Designing an antibody Fv against holo-[acyl-carrier-protein] synthase

This site on holo-[acyl-carrier-protein] synthase from Pleomorphochaeta sp. posed a mixed chemical problem: a largely helical surface, rich in lysine and arginine, with acidic and hydrophobic side chains in between. A binder had to cover the nonpolar patches while accommodating charges of both signs. All structures and effects on binding here were computed, not measured, and reflect a prediction model's judgment of the interface.

Target: MNKIGVDIVNIERISKLNDYAIKRLFNKVEVDKANSITNEKSRVEFLAGRFAAKEALAKALGVGFTKLIPSEIVITNLDSGQPEIKIEGKTLDAYPNLEMQVSISHDYPCAVAVVLVEDLNGKS

Starting Fv: VH: QVQLVQSGAEVKKPGASVKVSCKASGYIFNYMSTHWVRQAPGQRLEWMGWINAKKQRTKYSQKFQGRVTITRDTSASTAYMELSSLRSEDTAVYYCAGPPDDDEDSEIPHYWGQGTLVTVSS VL: DIQMTQSPSTLSASVGDRVTITCRASQSIYVFQAWYQQKPGKAPKLLIYDSTERPSGVPSRFSGSGSGTEFTLTISSLQPDDFATYYCQQVFSVDYTFGQGTKVEIK

Structure prediction before any mutation:
């Protein structure tokens, strides 16, 4: 059974995050990509989209960030530009059999993400 | 052992400036962040700003923007907070605070200086 | 700015009591919240960071809980050394806002 989560994020909230929160909420891959974006508005929108995706996953699973470690939820882009979502580390240990799809959009002042998830319950 | 030692108490006239120092010792890293927090008599803790010397960035509370300057001399392991155009309402104890000694990227106010009383009176 | 509101403002208690102090954030700060103890004439002392984490040297009778907008500090069995003012702080956004404080007084 597929579960769906959606989250909308005010981009301004993301612009105010301190560096400690950024390190804890985002994977190093995401932080490094954000730091390569020279335009500040685009950088904040990029992070807001990733954050919305992590929240959408949490909602789809019906859990909070005590069971999902946000920095272990990694959103990247395929060559096509499509976003891809994966988990790693302790989060993967807790949820070893998730199949996930993500879509992200933003238009100031908001970013939105939708995550479709299926937990295969160890059937792989 | 981490210690933050602040400069001594000061008495100032309205309109003057004050510069409080905060010398850090016992940290493994020279580039840790330093927060400045004040407390007027009987009042809550009030965050004023911080400096992150590693990233060469400062941030100030909106309330103090334009009057506060936070700097750091990394070679002396000393941070400074300067508050200008002093008013009687600026009478407070001023604290510096630094992160845990085992995480150079932490911004949690973990270790605190002893405080510096600044009195602004006519 | 993110506002942090504590309750109660003042609490009277006896040695041995279980004490609970709450803190509400005006918007979600996830787990990026800290608790401090302060005694008159002294600097604040960190008790709890990241909502639930207790630094080395802080007695185990202090515990924190909560996420999102609601946080609690619990002292499981109040000791004479615990009569103090307690502050919460958000460590989520760059304004690092403190709550107004909760004074714990001897009954």
């Amino acid at each position: 059974m597929n579960k769906i989560g959606v989250d909308i994020v005010n981009i301004e909230r993301i612009s105010k995050l301190n560096d400690y929160a950024i390190k804890r909420l985002f994977n190093k891959v995401e932080v490094d990509k954000a730091n390569s974006i020279t335009n500040e508005k685009s950088r904040v929108e990029f992070l807001a989209g990733r954050f919305a995706a992590k929240e959408a996953l949490a909602k789809a699973l019906g859990v909070g960030f005590t069971k999902l470690i946000p920095s272990e939820i990694v959103i990247t882009n395929l060559d096509s530009g499509q976003p891809e979502i994966k988990i790693e580390g302790k989060t993967l240990d807790a949820y070893p059999n998730l199949e996930m799809q993500v879509s992200i959009s933003h238009d100031y002042p908001c970013a939105v993400a939708v995550v479709l998830v299926e937990d295969l319950n160890g059937k792989s | 052992q981490v210690q933050l030692v602040q400069s001594g108490a000061e008495v100032k006239k309205p309109g003057a400036s004050v510069k409080v120092s905060c010398k850090a010792s016992g940290y493994i890293f020279n580039y840790m962040s330093t927060h400045w927090v004040r407390q007027a008599p009987g009042q809550r803790l009030e965050w004023m700003g911080w400096i992150n010397a590693k990233k060469q960035r400062t941030k100030y509370s909106q309330k103090f923007q334009g009057r506060v300057t936070i700097t750091r001399d990394t070679s002396a392991s000393t941070a400074y907070m300067e508050l200008s155009s002093l008013r009687s309402e600026d009478t407070a104890v001023y604290y510096c605070a630094g992160p845990p000694d085992d995480d150079e990227d932490s911004e949690i106010p973990h270790y605190w200086g002893q405080g510096t009383l600044v009195t602004v009176s006519s | 700015d993110i506002q942090m509101t504590q309750s109660p403002s003042t609490l009277s208690a006896s040695v041995g009591d279980r004490v609970t102090i709450t803190c509400r954030a005006s918007q979600s700060i996830y787990v990026f919240q800290a608790w401090y103890q302060q005694k008159p004439g002294k600097a604040p002392k960190l008790l709890i960071y990241d909502s639930t984490e207790r630094p080395s040297g802080v007695p185990s009778r202090f515990s924190g809980s909560g996420s999102g907008t609601e946080f609690t500090l619990t002292i499981s069995s109040l000791q004479p050394d615990d009569f103090a003012t307690y502050y919460c702080q958000q460590v989520f956004s760059v304004d690092y806002t403190f709550g107004q404080g909760t004074k714990v007084e001897i009954k």

Binder residues are marked HC (heavy chain) or LC (light chain), and unmarked residues belong to the target. Numbering is sequential along each chain.

1. The first variant was HC R57E/LC F92L. The arginine had formed a salt bridge with D19, while the phenylalanine lay against L17 and hydrogen-bonded to N18 through its backbone. The pair was predicted to weaken binding relative to the start. The leucine kept L17, but the D19 bridge vanished, as did one from HC D105 to K23. Lost charge pairing may explain this, though neither change was isolated.

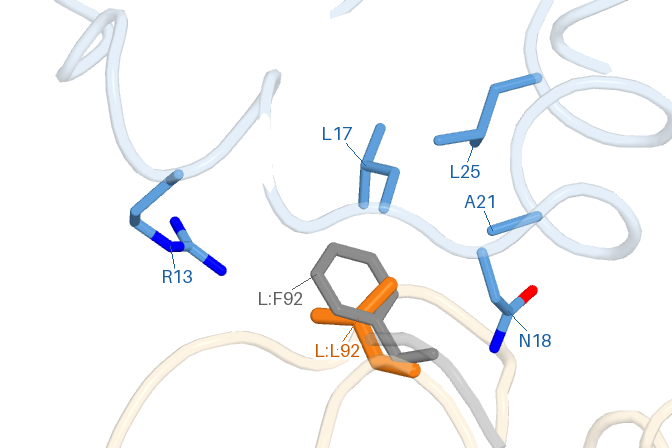
LC F92L is shown near L17 and N18, with the old side chain gray, the new one orange and target residues blue. Only one of the repeated predictions is pictured each time, with dashes for its possible hydrogen bonds; the description keeps to bonds found in a majority of the models.

2. LC V91N replaced a CDR-L3 valine whose backbone bonded to N18. It was computed to be unfavorable. That bond survived, but neighboring LC F92 lost its own bonds to N18, suggesting that a polar side chain unsettled the loop.

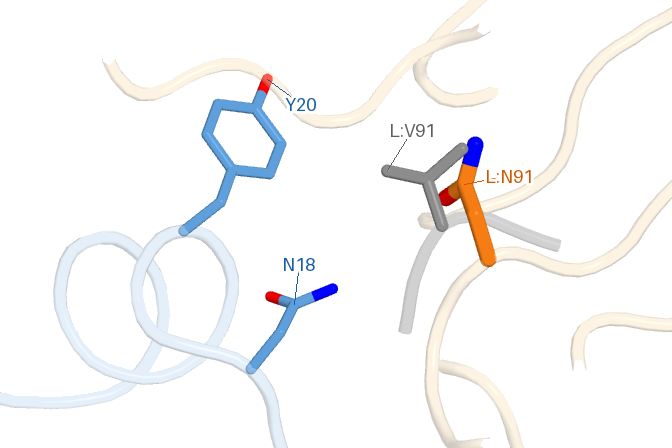
LC V91N is shown with N18 and Y20.

3. HC R57Q/S106G came with LC V91G/Y96W. The HC residues had bridged to D19 and grazed Y20, respectively, and both LC residues had bonded to N18. Predicted binding weakened, so the starting design stayed. The glutamine and tryptophan made no lasting contact, and losing those holds on D19 and N18 probably contributed.

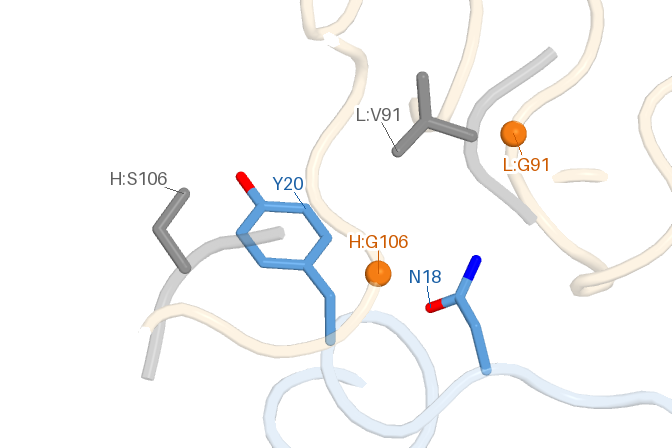
LC V91G and HC S106G appear beside N18 and Y20.

4. HC S106K/I108L changed two CDR-H3 residues, the serine skimming Y20 and the isoleucine resting on it. The pair was computed to be favorable and became the best design so far. The leucine kept Y20, the lysine just reached R24, and new packing included HC W50 against D19 and LC V91 against Y20. With no new salt bridge, a better fit around Y20 seemed the likelier reason.

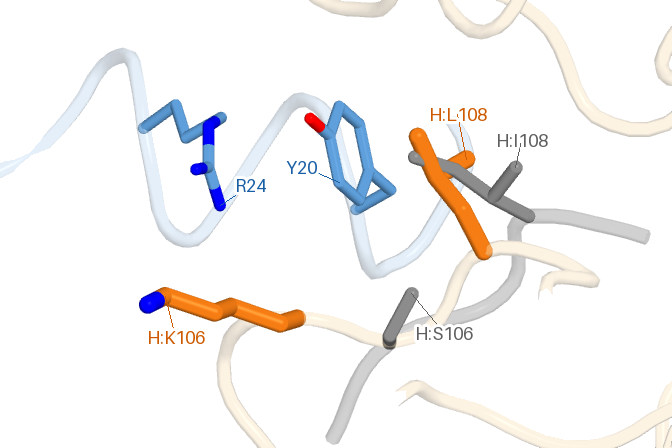
HC S106K/I108L is shown with Y20 and R24.

5. LC Y96R exchanged a CDR-L3 ring that leaned on N18 for a flexible cation. This was predicted to weaken binding and was dropped. The arginine still packed against N18, so the contacts offered no explanation, although extra positive charge may suit this basic surface poorly.

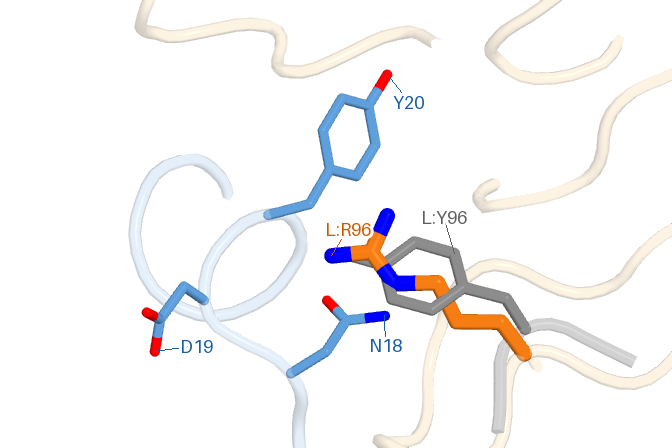
LC Y96R appears with N18, D19 and Y20.

6. In CDR-L1, LC F32L replaced a ring touching Y20, R24 and L25. The change was predicted to strengthen binding and was carried forward. The leucine sat against A21, R24 and L25, while LC Y96 picked up Y20. A smaller, branched hydrophobe probably fitted this helical patch more comfortably.

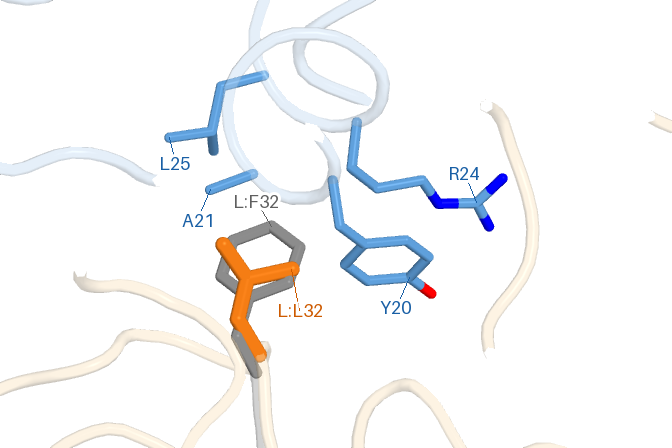
LC F32L is shown among Y20, A21, R24 and L25.

7. LC V94I enlarged a CDR-L3 residue that packed against K16 and shared a main-chain hydrogen bond with it. Computed binding was essentially unchanged, and the variant was not kept. The packing went and HC E104 gained a bridge to K23, but the main-chain bond, perhaps the more important feature, persisted.

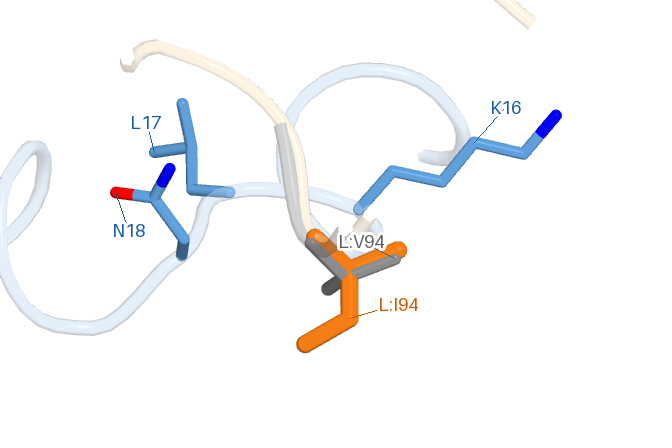
LC V94I appears alongside K16, L17 and N18.

8. LC S93E/D95S moved a negative charge along CDR-L3. The serine's backbone had bonded to N18, and the aspartate had no stable partner. The prediction was neutral, leaving the best design so far in place. The glutamate kept the bond and lay against K16 without forming a salt bridge, which may be why it added little.

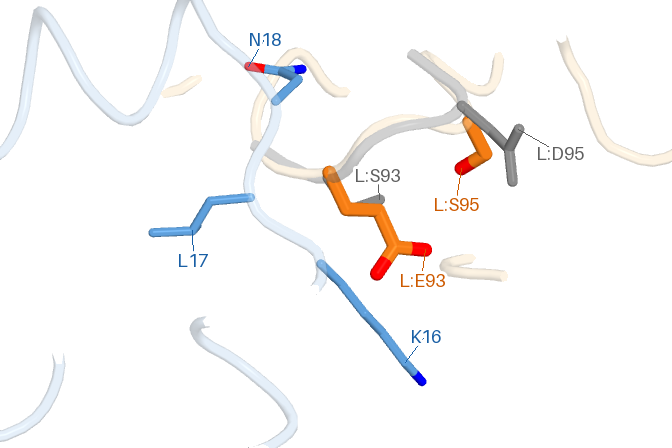
LC S93E/D95S is shown with K16, L17 and N18.

9. HC L108R/LC V91S put polar residues in place of two hydrophobes that packed against Y20. The variant was computed to be unfavorable. The arginine hydrogen-bonded to Y20, but both packing contacts disappeared, and HC W50 and HC K59 let go of D19. One hydrogen bond apparently could not repay those losses.

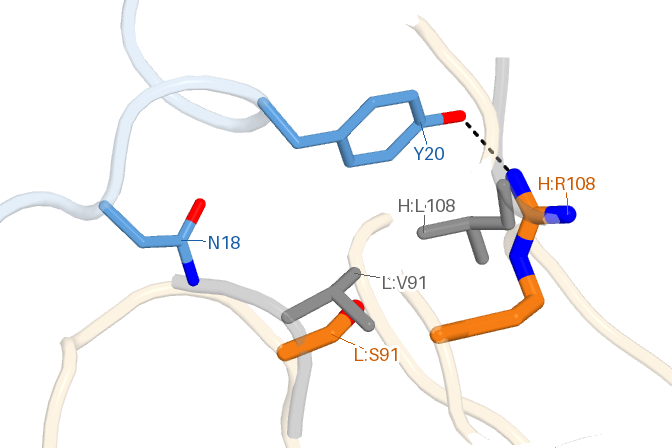
HC L108R and LC V91S appear with N18 and Y20.

10. HC D103E lengthened a CDR-H3 acid that then had no consistent target contact. It made no appreciable difference to predicted binding and was set aside. The glutamate also found no partner, as seems reasonable for so conservative a swap.

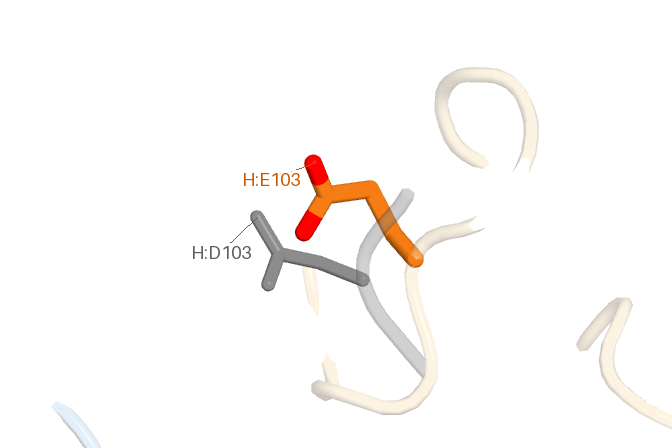
HC D103E is shown with no target residue close enough to draw.

11. HC I28T accompanied LC V31K/V91I/Y96L. HC I28 had been free of the target, LC V31 had brushed T66, and the other two had engaged N18 and Y20. Computed binding stayed level, and nothing was retained. LC I91 preserved the valine's contacts, while LC L96 hardly reached N18. New packing by LC L32 against Y20 may have helped compensate.

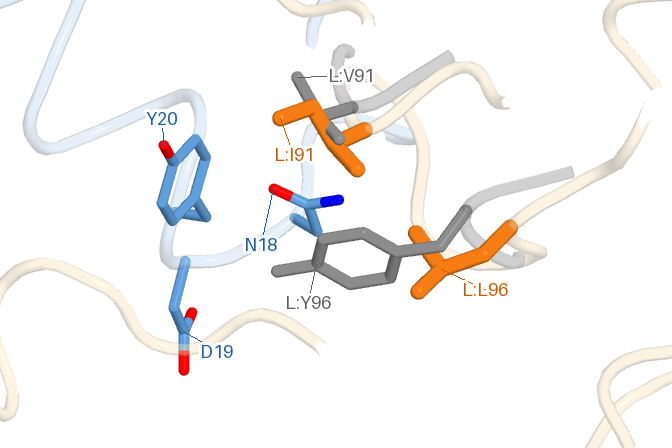
LC V91I/Y96L is shown near N18, D19 and Y20.

12. LC S93E/V94I combined changes at residues whose backbones bonded to N18 and K16, respectively. The variant was predicted to bind about as well as the best design so far, which stood. Both bonds remained, suggesting that the main chain mattered more here than the side chains.

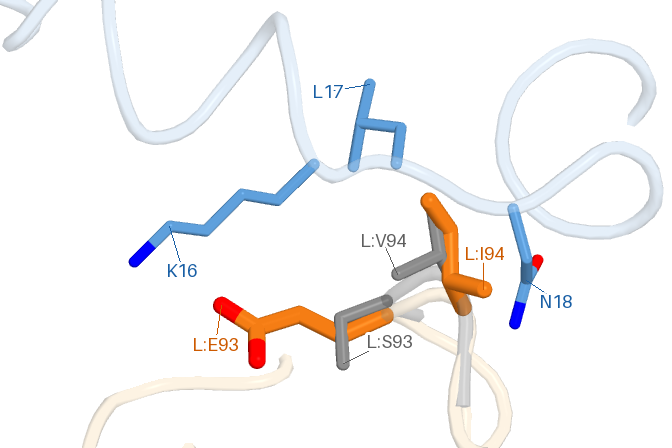
LC S93E/V94I appears beside K16, L17 and N18.

13. HC R57E/D103E/E107W was tried with LC S93G. Of the HC residues, only HC E107 had touched the target, glancing off Y20, while LC S93 had bonded to N18. Binding was predicted to weaken sharply. The tryptophan packed against Y20, HC L108 lost that contact, and the glycine lost N18. Glycine may have loosened CDR-L3, but the four changes could not be separated.

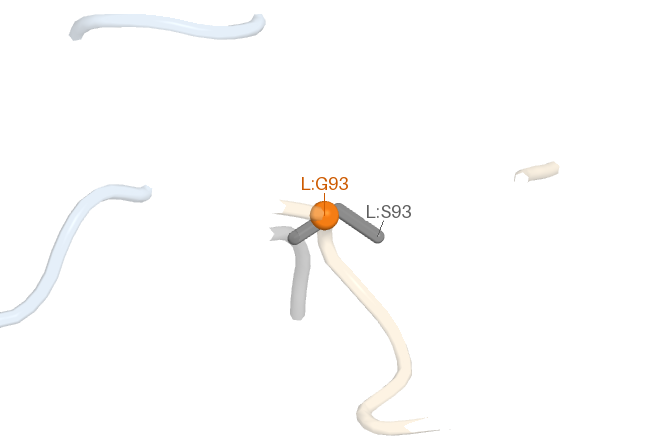
LC S93G is shown with the old binder laid onto the new pose and no target residue within drawing range.

14. HC E107G/LC Y96L removed an acid at the edge of Y20 and a ring lying against N18 and Y20. The computed effect was unfavorable. Both replacements made only marginal contact. Lost aromatic packing was a plausible cause, although variant 11 had tolerated the same leucine in different company.

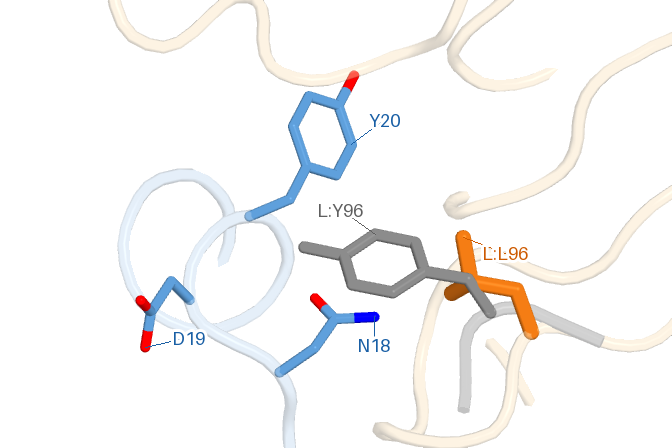
LC Y96L appears with N18, D19 and Y20.

15. HC R57E/LC S93Y altered a CDR-H2 arginine, by then out of steady contact, and the serine bonded to N18. Predicted binding hardly moved, and the pair was not adopted. The tyrosine kept the backbone bond, packed against R13 and K16 and hydrogen-bonded to R13. Repulsion between the new glutamate and nearby D19 may have offset those gains.

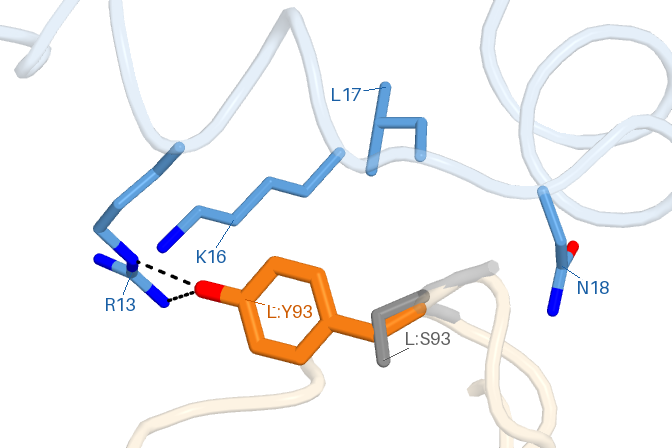
LC S93Y is shown with R13, K16, L17 and N18.

16. HC I28T/E107W was joined with LC F92L/V94I. HC I28 had no partner, HC E107 had grazed Y20, LC F92 had touched R13, L17 and N18, and LC V94 had held K16. The set was predicted to strengthen binding and was kept. LC L92 added a backbone bond to N18, HC D103 and HC K106 engaged K23, and several R13 contacts fell away. The tryptophan only skimmed Y20 and R24. Gains at N18 and K23 may have been responsible, but each change had appeared in a neutral or unfavorable variant, so none earned individual credit.

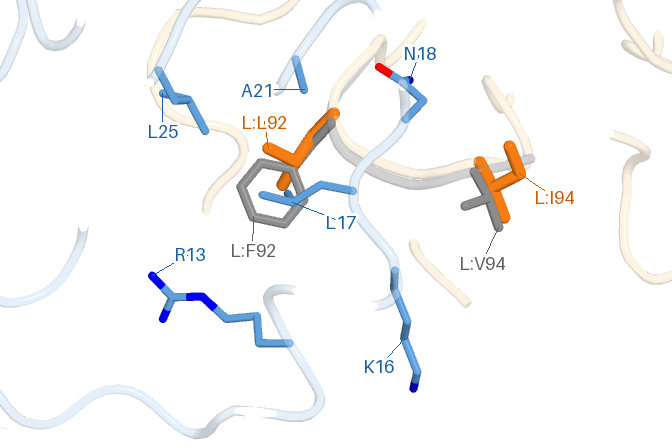
LC F92L/V94I appears near R13, K16, L17 and N18.

17. HC Y31K/H110I changed residues in CDR-H1 and CDR-H3 that had no persistent target contact. The pair was computed to be unfavorable. Neither new residue engaged the target, yet the HC D103 bridge to K23 was lost, hinting at an indirect effect on CDR-H3.

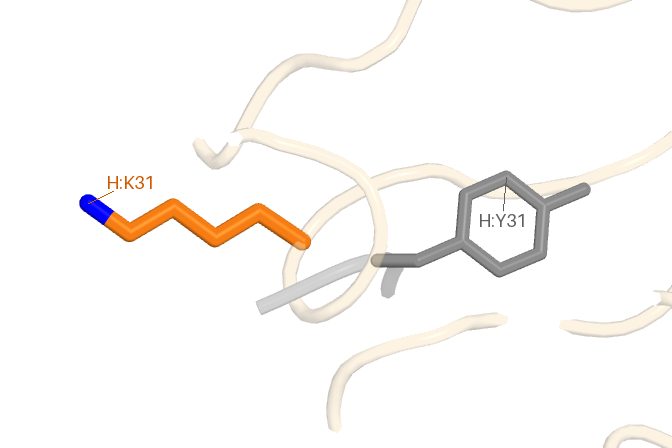
HC Y31K is shown without target residues, none being near enough.

Variant 16 was the best overall, carrying HC I28T/S106K/E107W/I108L and LC F32L/F92L/V94I. It was computed to be far more favorable than the start, and its interface was modelled with confidence.

Final Fv: VH: QVQLVQSGAEVKKPGASVKVSCKASGYTFNYMSTHWVRQAPGQRLEWMGWINAKKQRTKYSQKFQGRVTITRDTSASTAYMELSSLRSEDTAVYYCAGPPDDDEDKWLPHYWGQGTLVTVSS VL: DIQMTQSPSTLSASVGDRVTITCRASQSIYVLQAWYQQKPGKAPKLLIYDSTERPSGVPSRFSGSGSGTEFTLTISSLQPDDFATYYCQQVLSIDYTFGQGTKVEIK

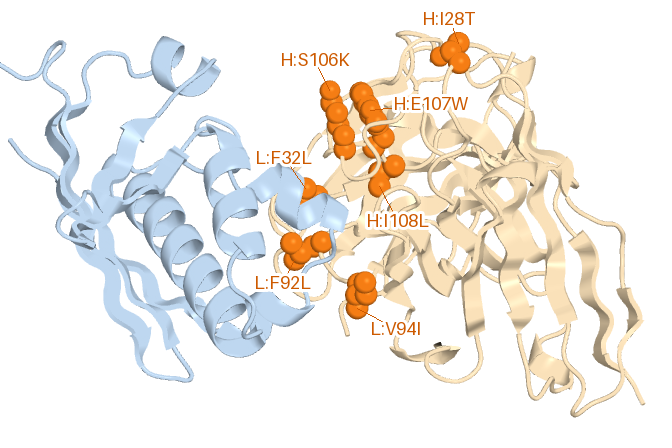
The final complex is shown with the target pale blue, the binder pale orange and side chains that differ from the start as orange spheres.

The predictions favored a binder that holds K16 and N18 with the backbone of LC 91 to 94 and surrounds Y20 with nonpolar side chains: leucine at HC 108 and valine or isoleucine at LC 91. Leucine at LC 32, against A21, R24 and L25, was the only gain isolated to one change, and tyrosine remained the preferred partner for N18 at LC 96. Around this core, LC Y30 lay against F51 and F65, while LC D50, HC D103 and HC K59 paired with the opposite charges of R24, K23 and D19. Larger side chains were tolerated at LC 93 and 94. The predictions argued against asparagine at LC 91 and arginine at LC 96 and, less directly because other changes came along, against glycine or serine at LC 91, glycine at LC 93 and arginine at HC 108.